Side-chain replacements in a minibinder against a class I SAM-dependent methyltransferase

The binder covers a surface where helices meet a β-sheet on a class I SAM-dependent methyltransferase from Gammaproteobacteria. Hydrophobic side chains lie among charged ones there, with the target's N-terminal segment alongside. All structures and binding outcomes described here are predictions from modeled complexes, not measurements.

The target sequence is: MTKKFAVQYLNESQWQQMRGEVLIDLASPQVGETVVDLGCGTGRLTQQLSQRVGRSGQIIAIDPDENRLDIAKHDLDETCDQIDFILGTSDKLSVVENGIVDLIYSNYVVHWIEDKPALFDHVRRCLKEDGRLVFELVGELPKFLQQVSKLAGSSGKALLDQFHCLSYSEWTELIRKNDLVIEHIDWLKLEYKFDDLTQFFDWWEATTHGAFQRSMISEPSMQALEVDYPKGVQFSGYSFQGIVYKR

The 68-residue binder starts as: MPKFLRLTEDEYEEYLEELGETAKVVGAFPSINLGNPEDPNTVLAYVRYIDKETGELKTAFIRVLLED

Here is the predicted structure of the unmutated complex.
Amino acid sequence: MTKKFAVQYLNESQWQQMRGEVLIDLASPQVGETVVDLGCGTGRLTQQLSQRVGRSGQIIAIDPDENRLDIAKHDLDETCDQIDFILGTSDKLSVVENGIVDLIYSNYVVHWIEDKPALFDHVRRCLKEDGRLVFELVGELPKFLQQVSKLAGSSGKALLDQFHCLSYSEWTELIRKNDLVIEHIDWLKLEYKFDDLTQFFDWWEATTHGAFQRSMISEPSMQALEVDYPKGVQFSGYSFQGIVYKR
Amino acid sequence: MPKFLRLTEDEYEEYLEELGETAKVVGAFPSINLGNPEDPNTVLAYVRYIDKETGELKTAFIRVLLED
């Protein structure tokens, strides 16, 4: 990458929100469409999807975390009555009627899902003909995140075991095996920069929903990290971004 | 699906300058495309901007062709 394309610095929460909004623009939801928001979290992107499809559209928002879903309901119930919230994992796609969904939107969720064949069975069943899945996910977990998480002992190892990342070829094989047509696939190299370890830990704890906590790292290991990273950390990550159609 | 503009590095700079006349650019987010065999040696840039006339937030999708 040339220097003129060097990372423009934003704090990481602003960057993550903007990536989700970019993915919505890429998904191009239309007025009147039925959309599944798989892994809706606190509903920030769900609200935008609702605005795009309008009152004649429908959003089915699914998340396994009751606390995040309660926040989404509280924030959106008064203004967005076309959103149906469902507590559960991707298995809850089973309650969605066959062939009614125009768009399945999923932002940084699918890498948590181990049984990808089962997910794609649900995706194919739910989608209309010419319906689409638009998703972005961790393609490869950065080595720095793996190293730091391993320092958190058994809890950190358990966290790493929850990431189910596929290679580029594994993704294309899985998608085509499920009779979906690839419209767009990219592997994206992303740059992360944190001005100090505190900023990084705040981010990683939030990103993992508390599964990682800096208090899990021993004091000697923490001191070693502080010696090694006195002015913060920078590392690269890789995202998979895809648009696939049922055709 | 939106169309991706395919620009050289110089055309990308001109694009941003021209866009700035009618819009406020709020971010440009280049990502190296490492896994698309049809677009090796490109940078995928998402340019977020606010149209000055309408106030709408929009995204331009650009593949910037790198020099060899």

Each step modifies the best design so far, and its replacements, always in the binder, are carried forward only if predicted binding improves.

In the first step, the binder is altered by N33I/R48Y, and its predicted grip loosens. In the starting binder, Asn33 hydrogen-bonds to target Asp186, and Arg48 forms a salt bridge with target Glu21. Neither new side chain can reproduce its predecessor's bond, but the variant cannot be placed reliably, so this explanation is tentative.

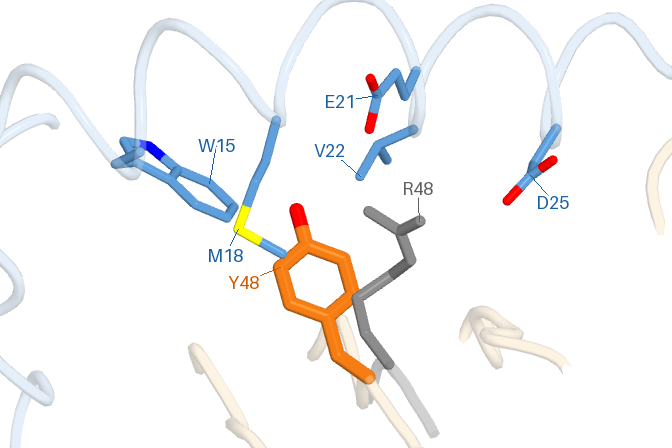
R48Y is shown with the old side chain in gray, the new one in orange, and target residues, including Glu21, Val22 and Asp25, in blue. Dashes in these pictures mark polar contacts in a single prediction; some don't hold up in repeat predictions, and the text doesn't count them.

Relative to the starting design, I32E/L34F makes the modeled interaction stronger. In this binder loop, Ile32 touches target Met1 and forms a backbone hydrogen bond with Lys189, whereas Glu32 lies against target Tyr238 and hydrogen-bonds to it. Phe34 rests on target Tyr168 and Trp187. The new polar bond may help, but the whole binder also shifts, so the cause is uncertain. Both replacements are kept.

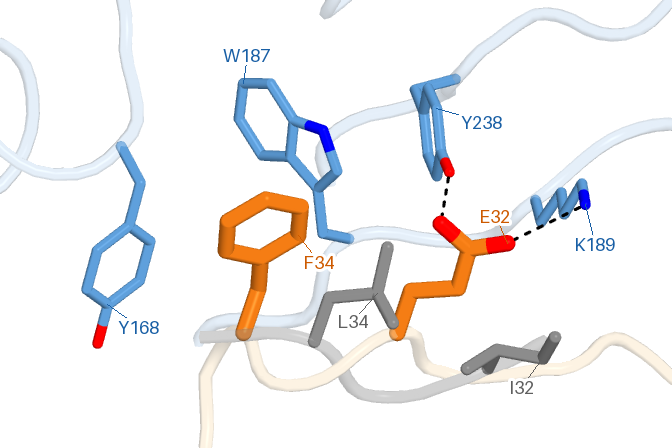
I32E/L34F is shown near target Tyr168, Trp187, Lys189 and Tyr238, with the old binder laid onto the new pose.

Following Y12L/F34L, the complex shows improved predicted binding. Leu12, in the binder's helix, meets target Phe5 as tyrosine did, and the restored Leu34 retains target Tyr168 and Trp187. These unchanged partners do not explain the gain, though neither position appears to need a ring. Both leucines are carried forward.

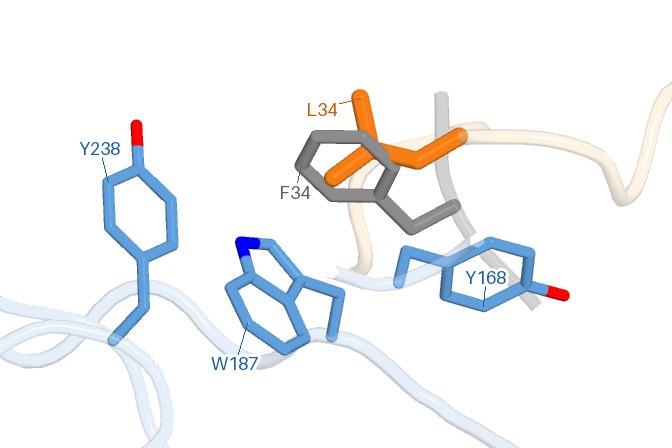
F34L is shown beside target Tyr168, Trp187 and Tyr238.

When M1L/P30E is introduced, computed binding is left essentially unchanged. At the binder's N-terminus, Leu1 keeps contact with target Tyr245 but not Glu183. In the second strand, Glu30 loses proline's packing against target Lys189 yet preserves the backbone hydrogen bond, which may be what matters there. The pair is not adopted.

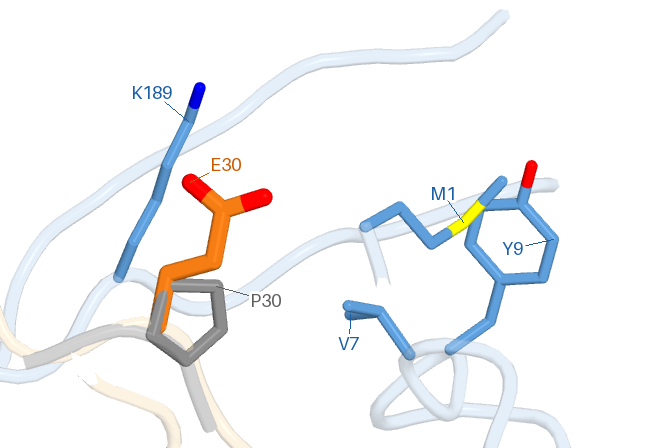
P30E is shown with target Val7, Tyr9 and Lys189.

The complex bearing N41M/L44E is predicted to be far looser than that of the best design so far. Binder loop position 41 has no lasting target contact in either form. Leu44, in the third strand, lies against target Leu188. Glutamate keeps that contact but brings a negative charge near target Asp186, making repulsion a likely cause.

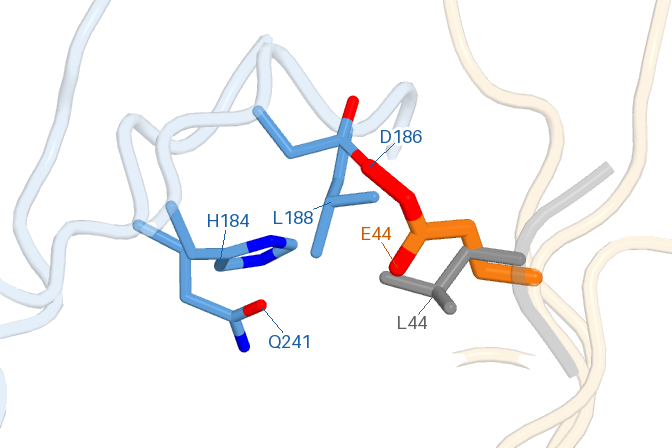
L44E is shown among target His184, Asp186, Leu188 and Gln241.

The binder is next altered by G27E/F61Y, and its predicted hold is greatly loosened. Gly27, in the second strand, has no regular partner, while Phe61, in the fourth, covers Val22, Asp25 and Leu26 of a target helix. Either an added glutamate side chain or an extra hydroxyl might fit poorly, but no dependable model of the complex emerges to distinguish them.

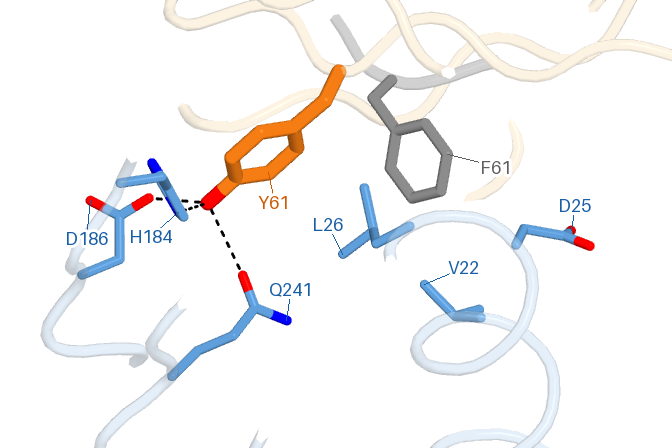
F61Y is shown with target Val22, Asp25 and Leu26.

Compared with the best design so far, S31A/G35L makes the computed interaction much weaker. Ser31, in the binder's second strand, hydrogen-bonds to target Asp186, whereas alanine lacks the hydroxyl and only grazes target Trp187 and Leu188. In the following loop, Leu35 meets target Tyr168 more fully than glycine does. The lost bond or reduced loop flexibility could be responsible, and binder Arg48 also loses its salt bridge to target Glu21.

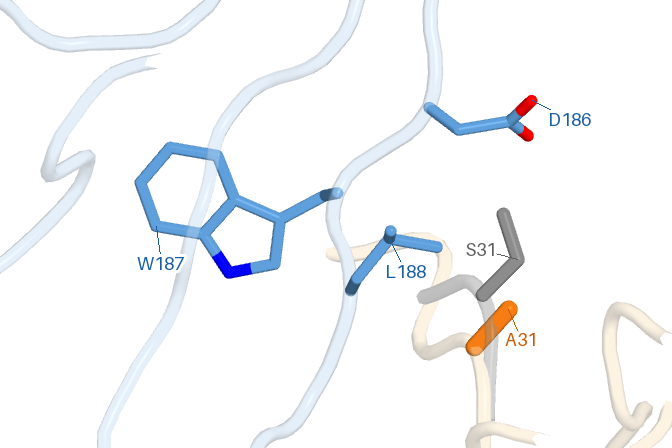
S31A is shown beside target Asp186, Trp187 and Leu188.

After E9D/F61Y, the modeled complex shows severely impaired binding. Glu9, in the binder's helix, lies against target Lys4 and Phe5, which the shorter aspartate may struggle to reach. The variant's placement is too uncertain to reveal new contacts. Two large losses now share F61Y, casting suspicion on the hydroxyl without isolating it.

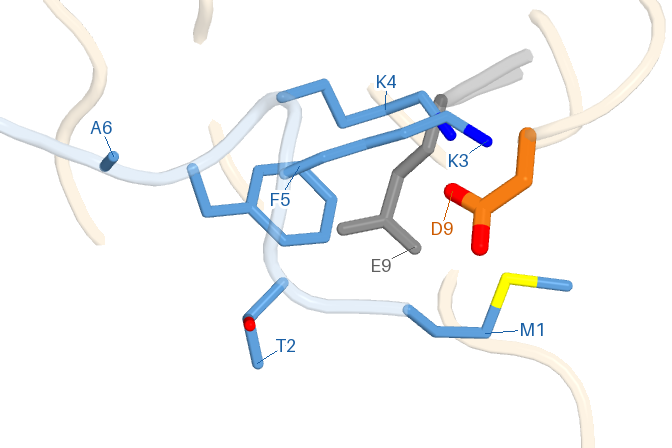
E9D is shown near the target's N-terminal residues, including Lys4 and Phe5.

When F29I/G35E is introduced, predicted binding is weakened. Phe29, in the binder's second strand, sits against target Trp15, Leu188 and Leu190. Isoleucine keeps these partners and adds target Leu10, while Glu35 gains a salt bridge with target Arg176. Losses elsewhere may outweigh these additions: binder Val26 leaves target Met18, and binder Tyr46 loses its hydrogen bond to target Gln241.

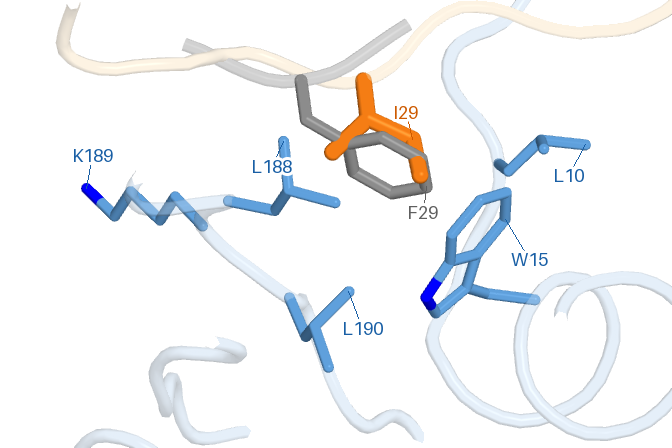
F29I is shown among target Leu10, Trp15, Leu188 and Leu190.

With L12Y/G35N, the complex is expected to be looser than with the best design so far. Tyr12 touches target Phe5 as leucine does. Asn35 finds no stable partner where glycine brushes target Tyr168, and binder Leu34 loses target Trp187. The result fits a preference for leucine at 12, glycine at 35, or both.

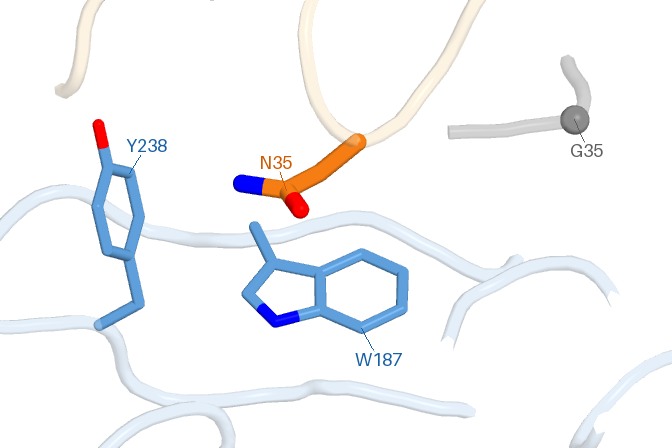
G35N is shown with target Trp187 and Tyr238, the old binder overlaid on the new pose.

Altering the binder by F29Y/E32T loosens its modeled grip. Tyr29 hydrogen-bonds to target Glu12 and Arg19 but gives up phenylalanine's contact with target Trp15. Thr32 retains a backbone bond to target Trp187 but loses glutamate's packing and hydrogen bond with target Tyr238, probably because it is shorter. The new bonds apparently fail to compensate.

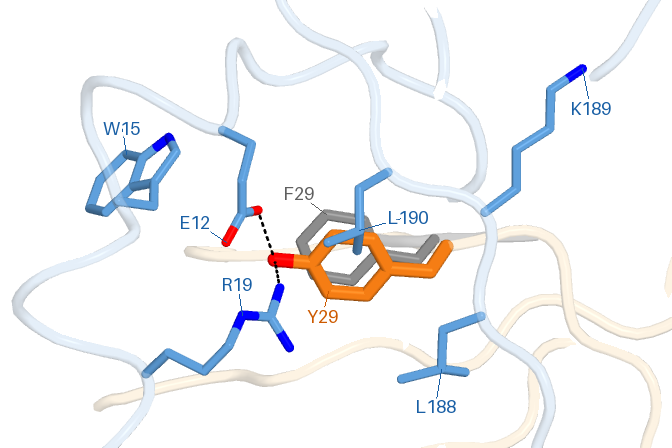
F29Y is shown with target Glu12, Trp15, Arg19, Leu188 and Leu190.

Relative to the best design so far, L34P/V64I makes the predicted interaction stronger. In the binder's fourth strand, Val64 scarcely reaches target Phe5, while the larger isoleucine settles against it. Pro34 surrenders most of leucine's contact with target Tyr168 and Trp187, but binder Ser31, Glu32 and Asn33 gain packing against target Asp186, Lys189 and Tyr168, respectively. Better coverage of the ring, a favorably constrained loop, or both may account for the gain. Both replacements are kept.

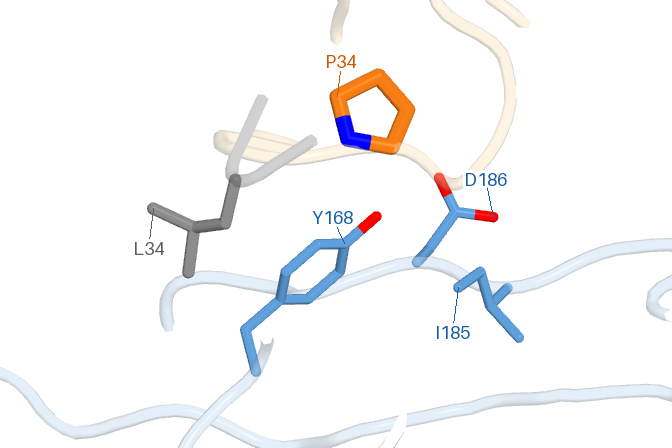
L34P is shown near target Tyr168, Ile185 and Asp186, with the old binder laid onto the new pose.

Following P34S/V43F, the complex shows impaired computed binding. Ser34 reaches target Trp187 where proline only skims Tyr168, but binder Glu32 loses its packing against target Lys189. In the third strand, Phe43 trades valine's contact with target Phe5 for Met1 and Thr2. The loop may be less well ordered, or the ring too bulky for valine's place.

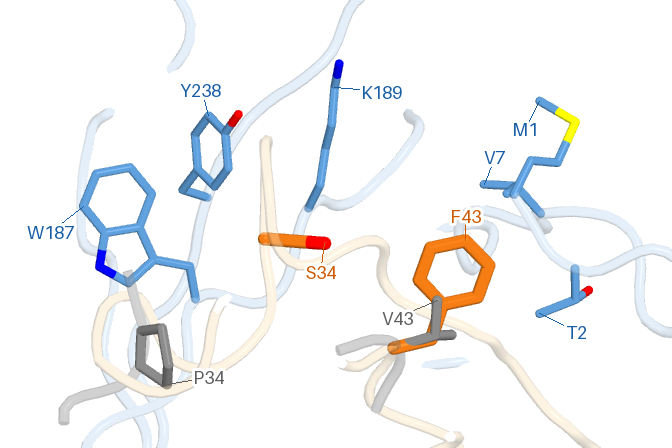
P34S/V43F is shown with target Met1, Thr2, Trp187 and Lys189, the old binder overlaid on the new pose.

When F29E/N33M is introduced, predicted binding is sharply weakened. Binder Asn33 ordinarily rests on target Tyr168, and Phe29 on target Trp15, Leu188 and Leu190. A carboxylate would plausibly be costly in that hydrophobic patch, although the variant has no trustworthy bound position and Met33 may contribute.

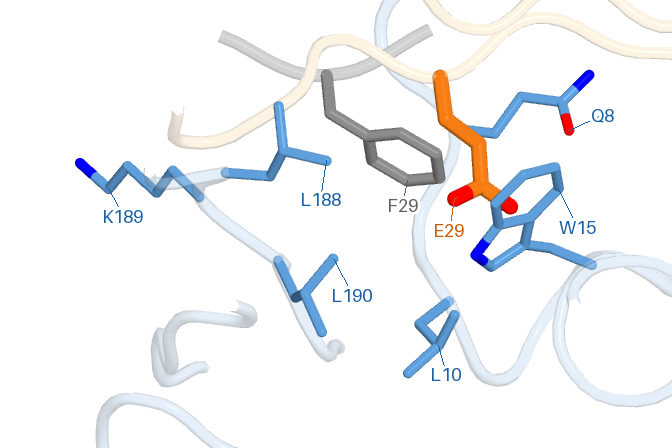
F29E is shown near target Trp15, Leu188 and Leu190, with the variant laid onto the earlier design's pose.

The complex bearing F29V/T59R is expected to be much looser than that of the best design so far. The smaller Val29 keeps target Trp15 and Leu188 but loses Leu190. In the fourth strand, Thr59 touches target Val22 and hydrogen-bonds to Asp25. Arginine instead forms a salt bridge with that aspartate but approaches the like charge of target Arg52. The binder shifts, and both reduced packing and repulsion may contribute.

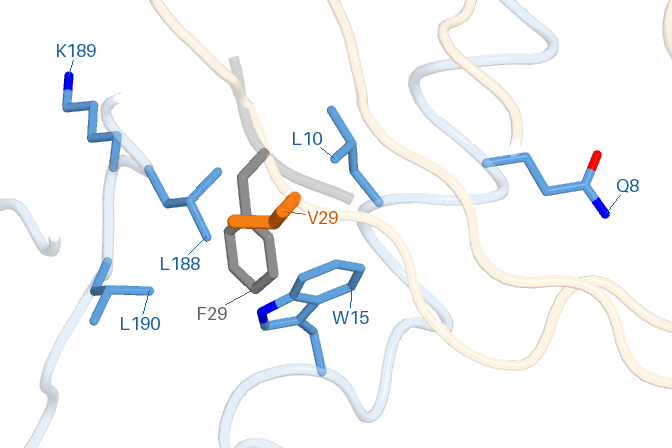
F29V is shown among target Trp15, Leu188 and Leu190.

The binder is altered by G27L/R48Y, and its predicted grip slackens greatly. Unlike glycine, Leu27 reaches target Trp15, Met18 and Arg19. In the third strand, Tyr48 touches target Val22 but forfeits arginine's salt bridges to target Glu21 and Asp25. Binder Tyr46 and Phe61 also lose contact with target Trp15 and Val22, respectively, suggesting crowding as well as lost charge pairing.

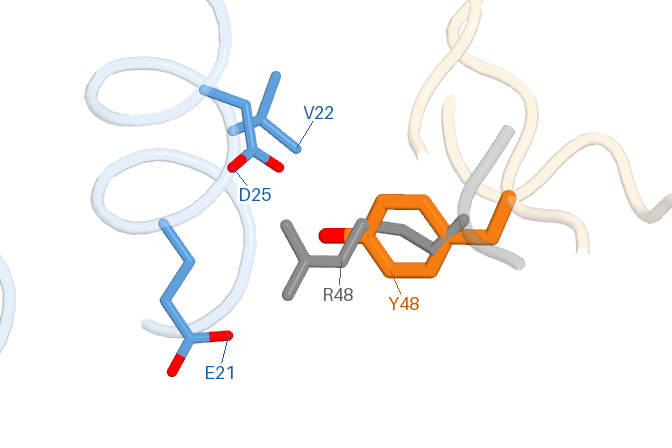
R48Y is shown beside target Glu21, Val22 and Asp25.

The best design overall comes from the L34P/V64I step and differs from the start by Y12L/I32E/L34P/V64I. It is predicted to bind far better than the starting design, and its interface is modeled with confidence.

Its sequence is: MPKFLRLTEDELEEYLEELGETAKVVGAFPSENPGNPEDPNTVLAYVRYIDKETGELKTAFIRILLED

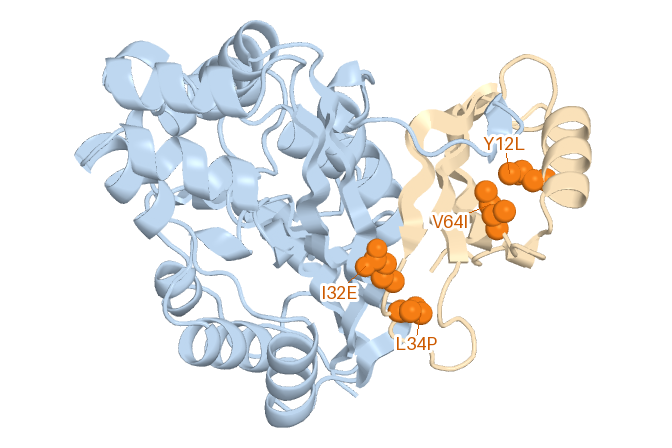
The whole final complex is shown with the target in pale blue, the binder in pale orange, and side chains that differ from the start as orange spheres.

The predictions favor hydrophobic side chains on three parts of this target. Binder Phe29 covers target Trp15, Leu188 and Leu190; binder Phe61 covers target Val22 and Leu26; and binder Val43, Ile64 and Leu66 gather around target Phe5. Nearby, they favor well-matched polar partners: binder Arg48 for target Glu21 and Asp25, Thr59 for target Asp25, Ser31 and Arg63 for target Asp186, Tyr46 for target Gln241, and Glu32 for target Tyr238. The binder backbone at positions 30 and 32 hydrogen-bonds to a target strand, and the best design combines this with Leu12, Pro34 and glycines at 27 and 35.

Because the replacements come in pairs, individual preferences remain inferences. Within that limit, the predictions argue against negative charge at binder position 44, smaller or more polar residues at 29, tyrosine at 48 or 61, arginine at 59, and larger residues at 27 or 35. Added contacts alone do not ensure better predicted binding, especially when they displace existing ones.